# Shaping a minibinder against a bacterial thioesterase superfamily protein

Target sequence: MQKDEFALQEPVHRHALRVLYGDTDAGGVVYYANYLRFCEAGRTELMRAQVVSYRSLEEQGVILPVVDCRVRYKASARYDDLLTVETSLVEVKAVSCRFNYRLSNEQGRLLALAYTTHAAVDRSGKLTRLPPEILAGLQKLAATP

Starting binder, 63 residues: GRRVHLTFSEPLEDNDVNLDQFEELFNRAYEVARKAGAADDIDLYIHVHDGELVLELEFEVDD

The two are predicted to dock like this:
């Protein structure tokens, strides 16, 4: 049985972004860590479109810090590339969730695969349950085959 | 090619993990892998273990 830790699942949210000078080193190659910022952009827009903005969640007293993440770096992106960040919510629990990502360029070349795992915490940093309506929205996304 | 695996850890200051701390560690790991001659297939994993932020770096080098 094959286990693909980076597999996307429907629905897949797609977010496009342009690589800027600030994303790159002197040679025009994207700094590795900026792939995490690209993933954040994709995740942020997925949440806004399908569930709730992070700002709205924080106003309810809940934040979702990253507690682990993994990136498999496949190829470099360069200044002025148009990237697509594909994001899926692949796991939801009462106090945590996980997103998977695929980053590609305009020619369809795979640049990176990633996942981030998030814990739900209150403003003091203590584990807390996701608000019921938000948990239900996340569960619908993760359960959709 | 050869597979290289490196592990780094540092104390988690306030038990408060955020994306900026992860990004700084990823940048440092990338520089280590690049100096070691890593190809573009670089695996990085950052997680919290026993109050420490642990980074695992894995990559191949071409002979």
């Amino acid at each position: 049985m094959q286990k693909d830790e980076f597999a996307l699942q429907e629905p897949v949210h797609r977010h496009a972004l342009r690589v800027l000078y600030g994303d790159t080193d002197a040679g025009g190659v994207v700094y590795y860590a900026n792939y995490l910022r690209f993933c954040e952009a994709g995740r942020t827009e997925l949440m806004r479109a399908q569930v709730v903005s992070y700002r709205s969640l924080e106003e309810q007293g809940v934040i979702l810090p990253v507690v682990d993440c993994r990136v498999r770096y496949k190829a470099s992106a360069r200044y002025d590339d148009l990237l697509t960040v594909e994001t899926s919510l692949v796991e939801v629990k009462a106090v945590s969730c996980r997103f998977n990502y695929r980053l590609s360029n305009e020619q369809g070349r795979l640049l990176a695969l990633a996942y981030t795992t998030h814990a739900a915490v209150d403003r003091s940093g203590k584990l807390t349950r996701l608000p019921p309506e938000i948990l239900a929205g996340l569960q619908k996304l993760a359960a959709t085959p | 090619g050869r597979r290289v695996h490196l592990t780094f850890s540092e104390p988690l200051e306030d038990n408060d993990v955020n994306l900026d701390q992860f990004e700084e560690l990823f940048n440092r790991a990338y520089e280590v892998a690049r100096k070691a001659g890593a190809a573009d297939d670089i695996d990085l994993y950052i997680h919290v273990h026993d109050g420490e932020l642990v980074l695992e770096l894995e990559f191949e080098v071409d002979d």

The target was a bacterial thioesterase superfamily protein, or possibly one domain of it. The site combined a strand, Val67 to Tyr73, with a helix carrying Tyr32, Ala33, Leu36 and Arg37. The binder's second strand paired with the target strand through backbone hydrogen bonds, while its first helix lay against both elements. All structures and outcomes described here were predicted by computation, and none was measured in an experiment.

## 1. p.Phe22Met and p.Leu44Met

Bearing p.Phe22Met and p.Leu44Met, the binder was predicted to bind more strongly than the starting design. In the binder's helix, Phe22 had lain along target residues Val66 to Cys69, whereas Met22 touched only Val66. On its strand, Met44 kept leucine's packing against target Tyr32 and its backbone hydrogen bond to Val71. Flexible methionines may have fitted more easily, but neither replacement was tried alone. This mutant became the current lead.

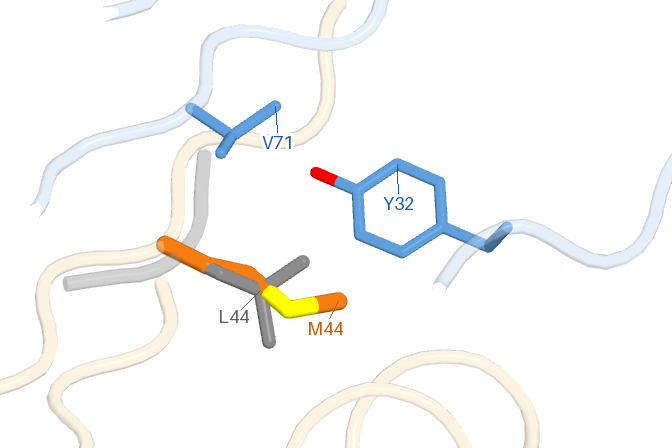
The p.Leu44Met replacement, with the old side chain in gray, the new one in orange, and target Tyr32 and Val71 in blue. Here and below, any dashes link polar atoms that lie close in one sampled model; the description keeps to bonds found in a majority of the models.

## 2. p.Met44Tyr, p.Tyr45Asp and p.Ile46Ser

Together, p.Met44Tyr, p.Tyr45Asp and p.Ile46Ser reduced predicted target engagement relative to the current lead. The binder sat differently, and these strand positions lost their backbone bonds to target Val71 and Cys69. Instead, Tyr44 rested on target Arg129, Asp45 formed a salt bridge with target Lys126, and Ser46 hydrogen-bonded to the backbone of target Leu127. These contacts apparently could not make up for the lost strand pairing, and the mutant was dropped.

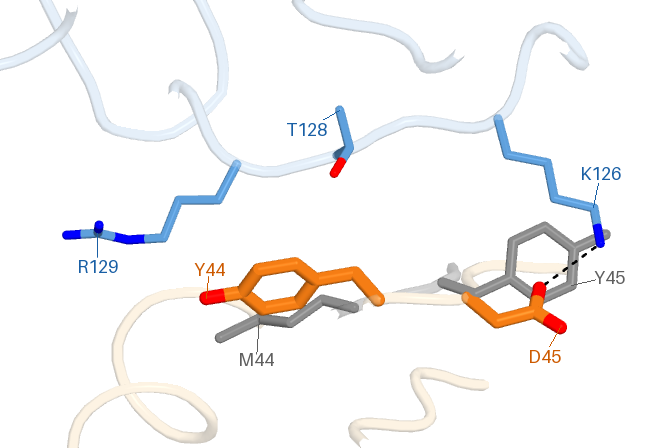
Replacements p.Tyr45Asp and p.Met44Tyr near target Lys126, Thr128 and Arg129, with the old binder laid onto the new pose.

## 3. p.Ile46Val

With p.Ile46Val, the binder was expected to be about on par with the current lead. Strand position 46 kept its backbone hydrogen bond to target Cys69. Both side chains are beta-branched and suit a strand, which probably made them interchangeable here. Ile46 stayed.

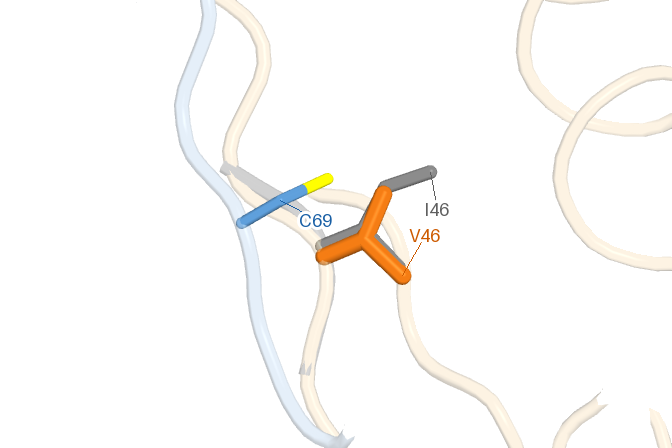
The p.Ile46Val replacement beside target Cys69.

## 4. p.Val48Pro

The p.Val48Pro mutant was computed to bind more strongly than the current lead. Valine and proline alike only grazed target Val67 from this strand position, though binder Asp41 gained packing against target Arg72. Proline restricts the backbone and may have steadied a useful shape, but the local contacts did not explain the gain. The replacement was kept.

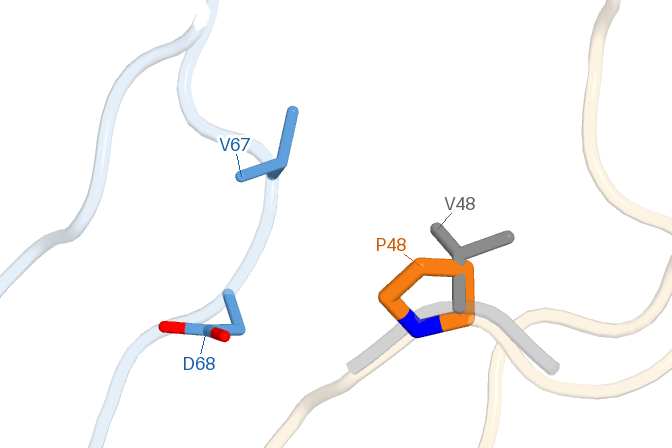
The p.Val48Pro replacement near target Val67 and Asp68.

## 5. p.Leu19Tyr and p.Tyr45Gln

When p.Leu19Tyr and p.Tyr45Gln were put into the current lead, predicted affinity fell. Helix position 19 switched its contact from target Leu36 to Val66. On the binder's strand, Tyr45 had covered target Asp68, Cys69 and Arg70; Gln45 kept the Arg70 contact and hydrogen-bonded to target Asp68 and Tyr115. Such bonds compete with water and may not have repaid the lost aromatic packing, although Tyr19 could also have been responsible. Neither replacement was kept.

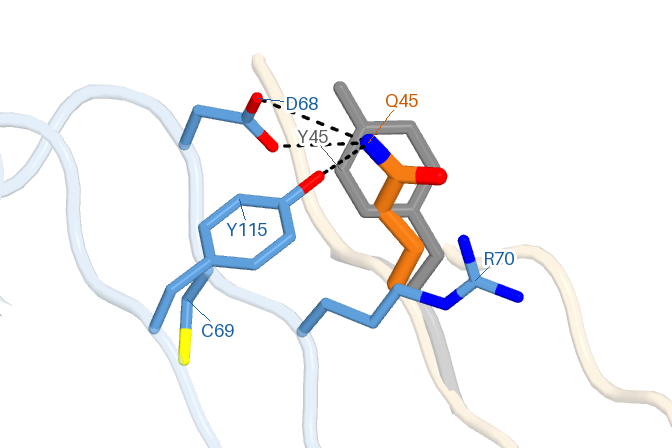
The p.Tyr45Gln replacement among target Asp68, Cys69, Arg70 and Tyr115.

## 6. p.Asp16Leu

Carrying p.Asp16Leu, the binder was predicted to bind more strongly than the current lead. Asp16, in a binder loop, had made no lasting contact with the target. Leu16 packed against target Pro65, and its neighbor Val17 now reached target Val67. Exchanging a charge for a hydrocarbon side chain probably let the loop settle on this nonpolar patch. Leu16 was carried forward.

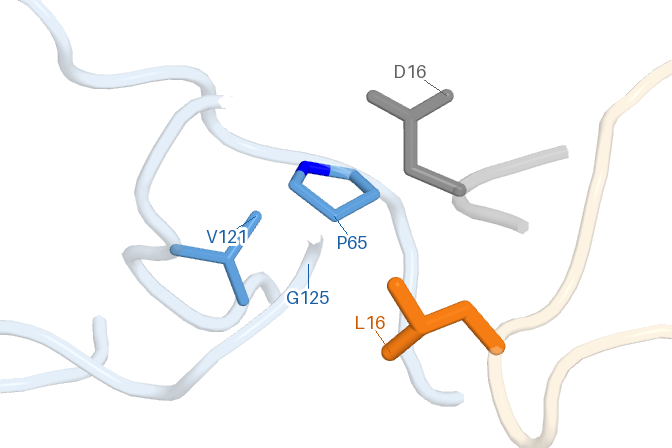
The p.Asp16Leu replacement near target Pro65, Val121 and Gly125, with the old binder laid onto the new pose.

## 7. p.Tyr30Glu

The effect of p.Tyr30Glu was a large reduction in modelled target engagement relative to the current lead. Tyr30, in the binder's helix, had rested against target Tyr32. The mutant could not be placed on the target with confidence, so its contacts were unknown. This version of the binder may have depended on the aromatic contact, and Tyr30 stayed.

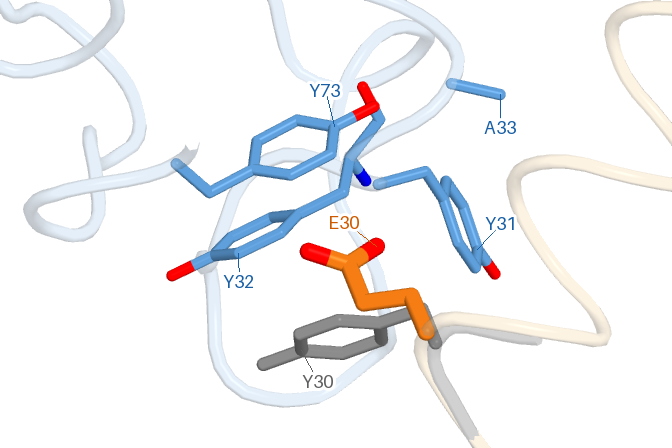
The p.Tyr30Glu mutant laid onto the earlier design's pose, near target Tyr31, Tyr32, Ala33 and Tyr73.

## 8. p.Asp20Glu and p.Met44Tyr

With p.Asp20Glu and p.Met44Tyr, the mutant was expected to be a far poorer binder than the current lead. Helix residue Asp20 had formed a salt bridge with target Arg37, while strand residue Met44 had bonded to the backbone of target Val71 and touched Tyr73. No reliable complex emerged for the mutant. Since glutamate preserves the charge, the bulky tyrosine was the likelier cause, though this was not isolated. Both were discarded.

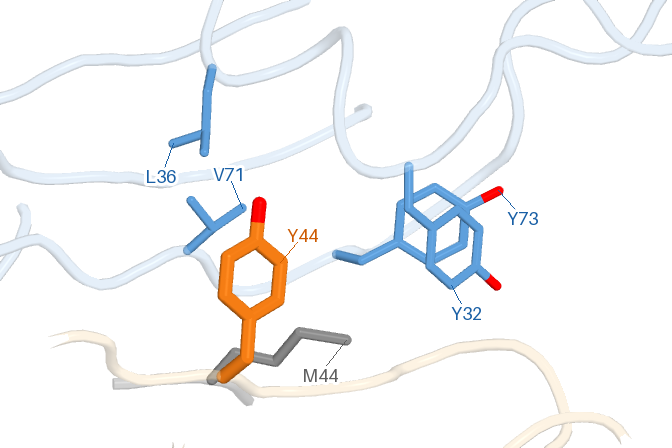
The p.Met44Tyr replacement with target Tyr32, Leu36, Val71 and Tyr73.

## 9. p.Leu19Met, p.Phe26Ile and p.Ile42Val

The mutant combining p.Leu19Met, p.Phe26Ile and p.Ile42Val was computed to bind more strongly than the current lead. In the binder's helix, Leu19 had only skimmed target Arg37 and Glu40, whereas Met19 packed against target Leu36 and Val66. Ile26 kept phenylalanine's contacts with target Ala33 and Leu36, gave up Cys69 and Val71, and gained Tyr32. On the binder's strand, Val42 retained the backbone bond to target Tyr73 but lost the side-chain packing.

Aliphatic side chains may have seated the two helices better, but no single replacement could be credited. All three were carried forward.

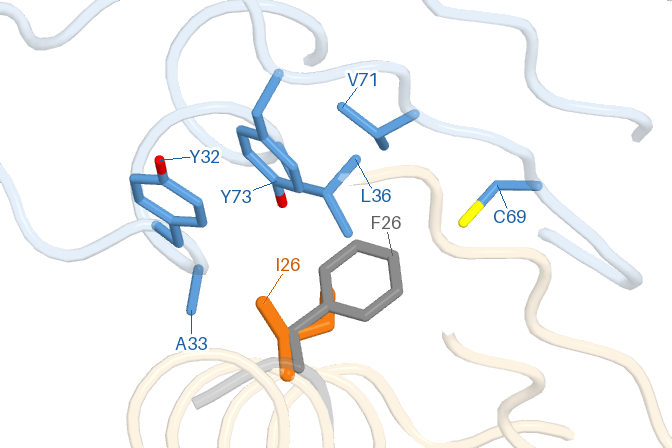
The p.Phe26Ile replacement among target Tyr32, Ala33, Leu36, Cys69, Val71 and Tyr73.

## 10. p.Val42Thr

When p.Val42Thr was introduced, predicted affinity dropped below that of the current lead. Thr42 kept the strand's backbone bond to target Tyr73, packed against Tyr32 and Tyr73, and hydrogen-bonded to Tyr32. Other contacts appeared too, but binder Met19, Met22 and Asn27 lost their contacts with target Leu36, Cys69 and Ala33, respectively. Those losses, or the cost of partly burying a hydroxyl, may have outweighed the additions. Val42 stayed.

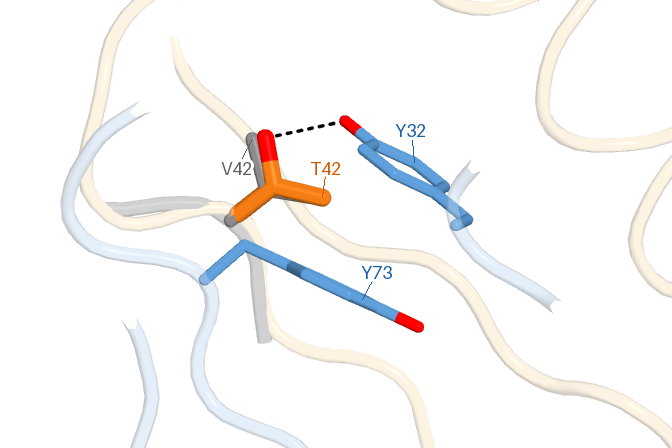
The p.Val42Thr replacement beside target Tyr32 and Tyr73.

## 11. p.Val17Pro and p.Tyr30Glu

Bearing p.Val17Pro and p.Tyr30Glu, the binder was predicted to bind more strongly than the current lead. Pro17 maintained the loop's contact with target Val67, and binder Leu16 gained one with target Val121. Glu30 packed against target Tyr32, as tyrosine had, and added a hydrogen bond to its backbone.

The same glutamate had fared very badly in mutant 7. A stiffer loop from Pro17, the repacking in mutant 9, or both may have allowed it to fit, so its value seemed to depend on the surrounding sequence. Both replacements were kept.

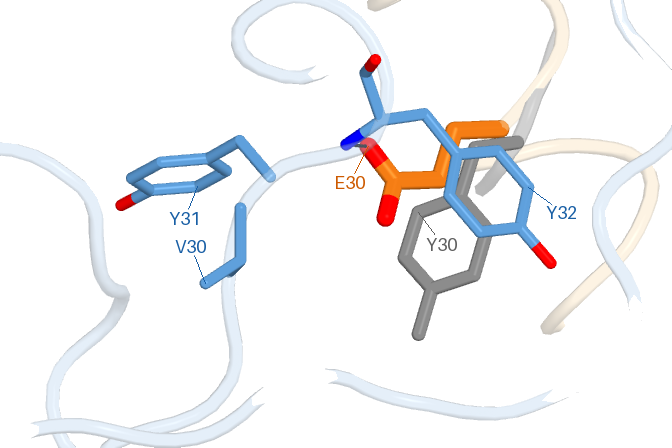
The p.Tyr30Glu replacement near target Val30, Tyr31 and Tyr32.

## 12. p.Leu16Met

After p.Leu16Met, modelled target engagement was comparable to that of the current lead. This loop position traded packing against target Val121 for packing against Pro65. Either hydrophobic side chain seemed able to use the nonpolar patch, and Leu16 remained.

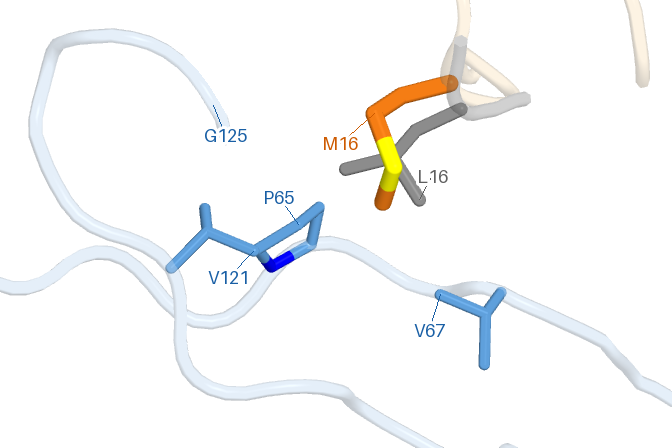
The p.Leu16Met replacement near target Pro65, Val67, Val121 and Gly125.

## 13. p.Ile46Val

Tried in this newer background, p.Ile46Val gave a binder expected to be roughly level with the current lead. Like isoleucine, Val46 both touched target Cys69 and bonded to its backbone. Binder Met22 gained contact with target Val67, and binder Tyr45 with target Asp68, without evident benefit. Ile46 was retained.

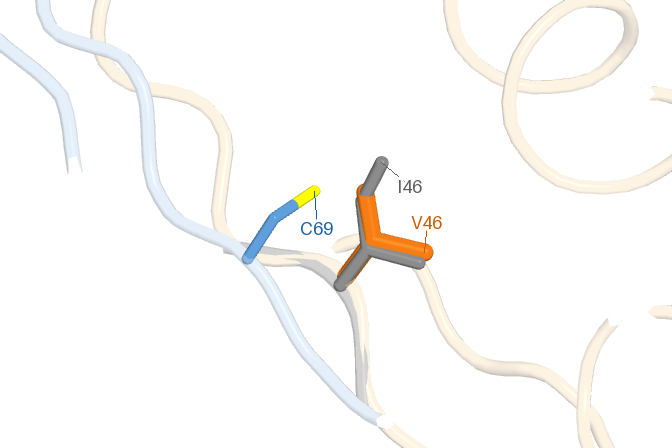
Binder position 46 before and after p.Ile46Val, with target Cys69.

## 14. p.Ile46Val and p.Glu58Asp

The mutant with p.Ile46Val and p.Glu58Asp was computed to bind about as strongly as the current lead. Val46 again preserved the contacts with target Cys69. Position 58, on the binder's third strand, had no persistent target contact with either acid, so shortening it probably mattered little. Neither replacement was adopted.

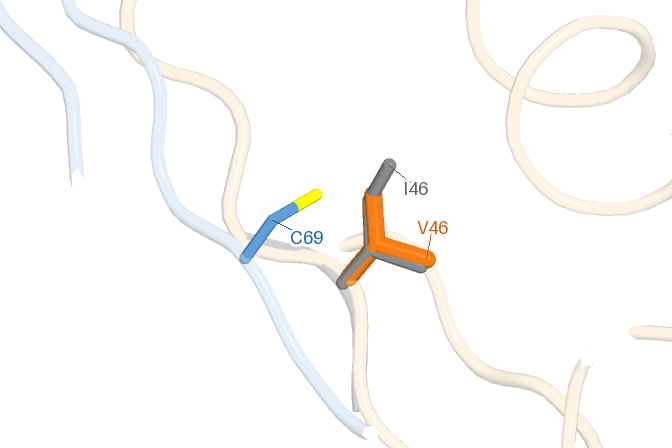
Target Cys69 alongside the p.Ile46Val replacement.

## 15. p.Glu30Lys, p.Val42Met and p.Met44Phe

When p.Glu30Lys, p.Val42Met and p.Met44Phe were put into the current lead, predicted affinity fell sharply. In the binder's helix, Lys30 still touched target Tyr32 but lacked the hydrogen bond to its backbone. On the strand, Met42 lost valine's packing against target Tyr32 and Tyr73, while Phe44 kept methionine's contacts. The backbone pairing survived at both positions, so the charge reversal, the lost packing or crowding by the ring may have been responsible. The mutant was rejected.

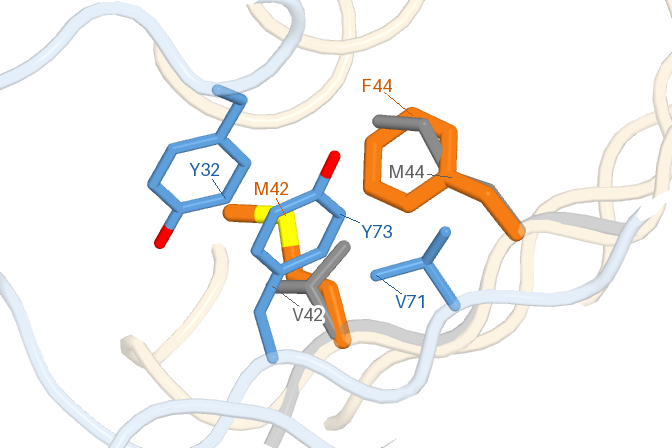
Replacements p.Met44Phe and p.Val42Met with target Tyr32, Val71 and Tyr73.

## 16. p.Ile26Met, p.Glu30Trp and p.Ile46Tyr

Together, p.Ile26Met, p.Glu30Trp and p.Ile46Tyr greatly reduced predicted target engagement relative to the current lead. In the binder's helix, Met26 held target Leu36 but lost Tyr32 and Ala33, and Trp30 lay against target Tyr32 and Tyr73 without glutamate's hydrogen bond. Strand residue Tyr46 kept only its backbone bond to target Cys69. Binder Val42 also lost its packing against both target tyrosines, perhaps displaced by the tryptophan, although the three effects could not be separated. None was kept.

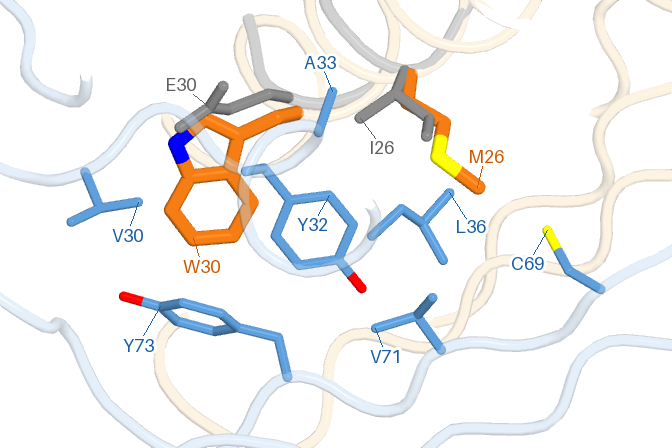
Replacements p.Ile26Met and p.Glu30Trp among target residues including Tyr32, Ala33, Leu36 and Tyr73.

## 17. p.Asn27Ser

With p.Asn27Ser, the binder was expected to bind about as well as the current lead. Both polar side chains merely brushed target Ala33 from the binder's helix, suggesting that this position contributed little by then. Asn27 stayed.

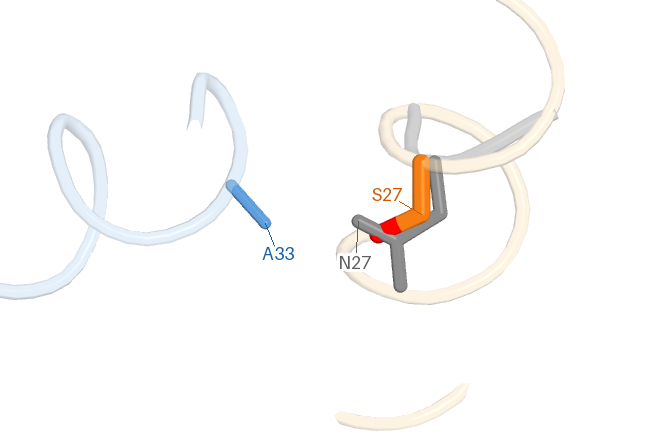
The p.Asn27Ser replacement beside target Ala33.

## The best design and what the target favored

Mutant 11 was the best overall and was predicted to bind far better than the starting design, with a confidently modelled interface. It carried p.Asp16Leu, p.Val17Pro, p.Leu19Met, p.Phe22Met, p.Phe26Ile, p.Tyr30Glu, p.Ile42Val, p.Leu44Met and p.Val48Pro.

Final binder sequence: GRRVHLTFSEPLEDNLPNMDQMEELINRAEEVARKAGAADDVDMYIHPHDGELVLELEFEVDD

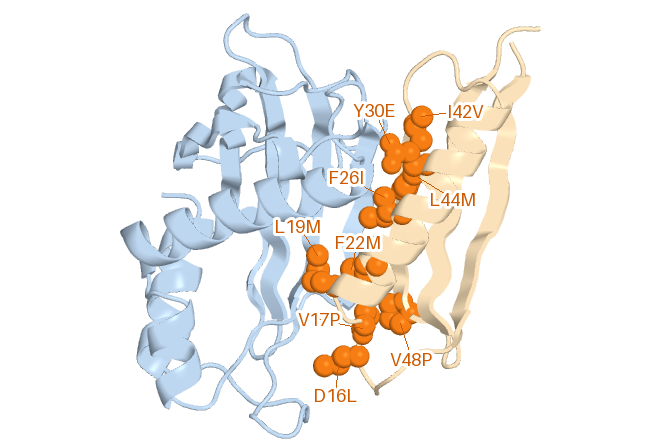
The whole final complex, with the target in pale blue, the binder in pale orange, and side chains that differ from the start as orange spheres.

The predictions favored a binder strand whose positions 42, 44 and 46 paired with the backbone of target Tyr73, Val71 and Cys69. Moderately sized hydrophobic side chains suited it: valine at 42, methionine at 44, and isoleucine or valine at 46. Alongside them, binder Tyr45 covered target Cys69 and Arg70, while binder Asp41 and Asp43 complemented the positive charges of target Lys74, Arg70 and Arg72. Proline was favored at binder position 48.

In the binder's helix, the models preferred aliphatic residues at 19, 22 and 26 against target Leu36, Val66, Ala33 and Tyr32, with binder Glu23 forming a salt bridge to target Arg37. Glutamate at 30 bonded to the backbone of target Tyr32, but only in the later background. Nonpolar residues at loop positions 16 and 17 extended the interface to target Val121 and Val67.

The predictions argued against aspartate at binder position 16 and threonine at 42. Aromatic rings at 44 or 46, lysine or tryptophan at 30, and loss of Tyr45 also appeared only in mutants with weaker predicted binding, though always together with other replacements, so those cautions were less certain.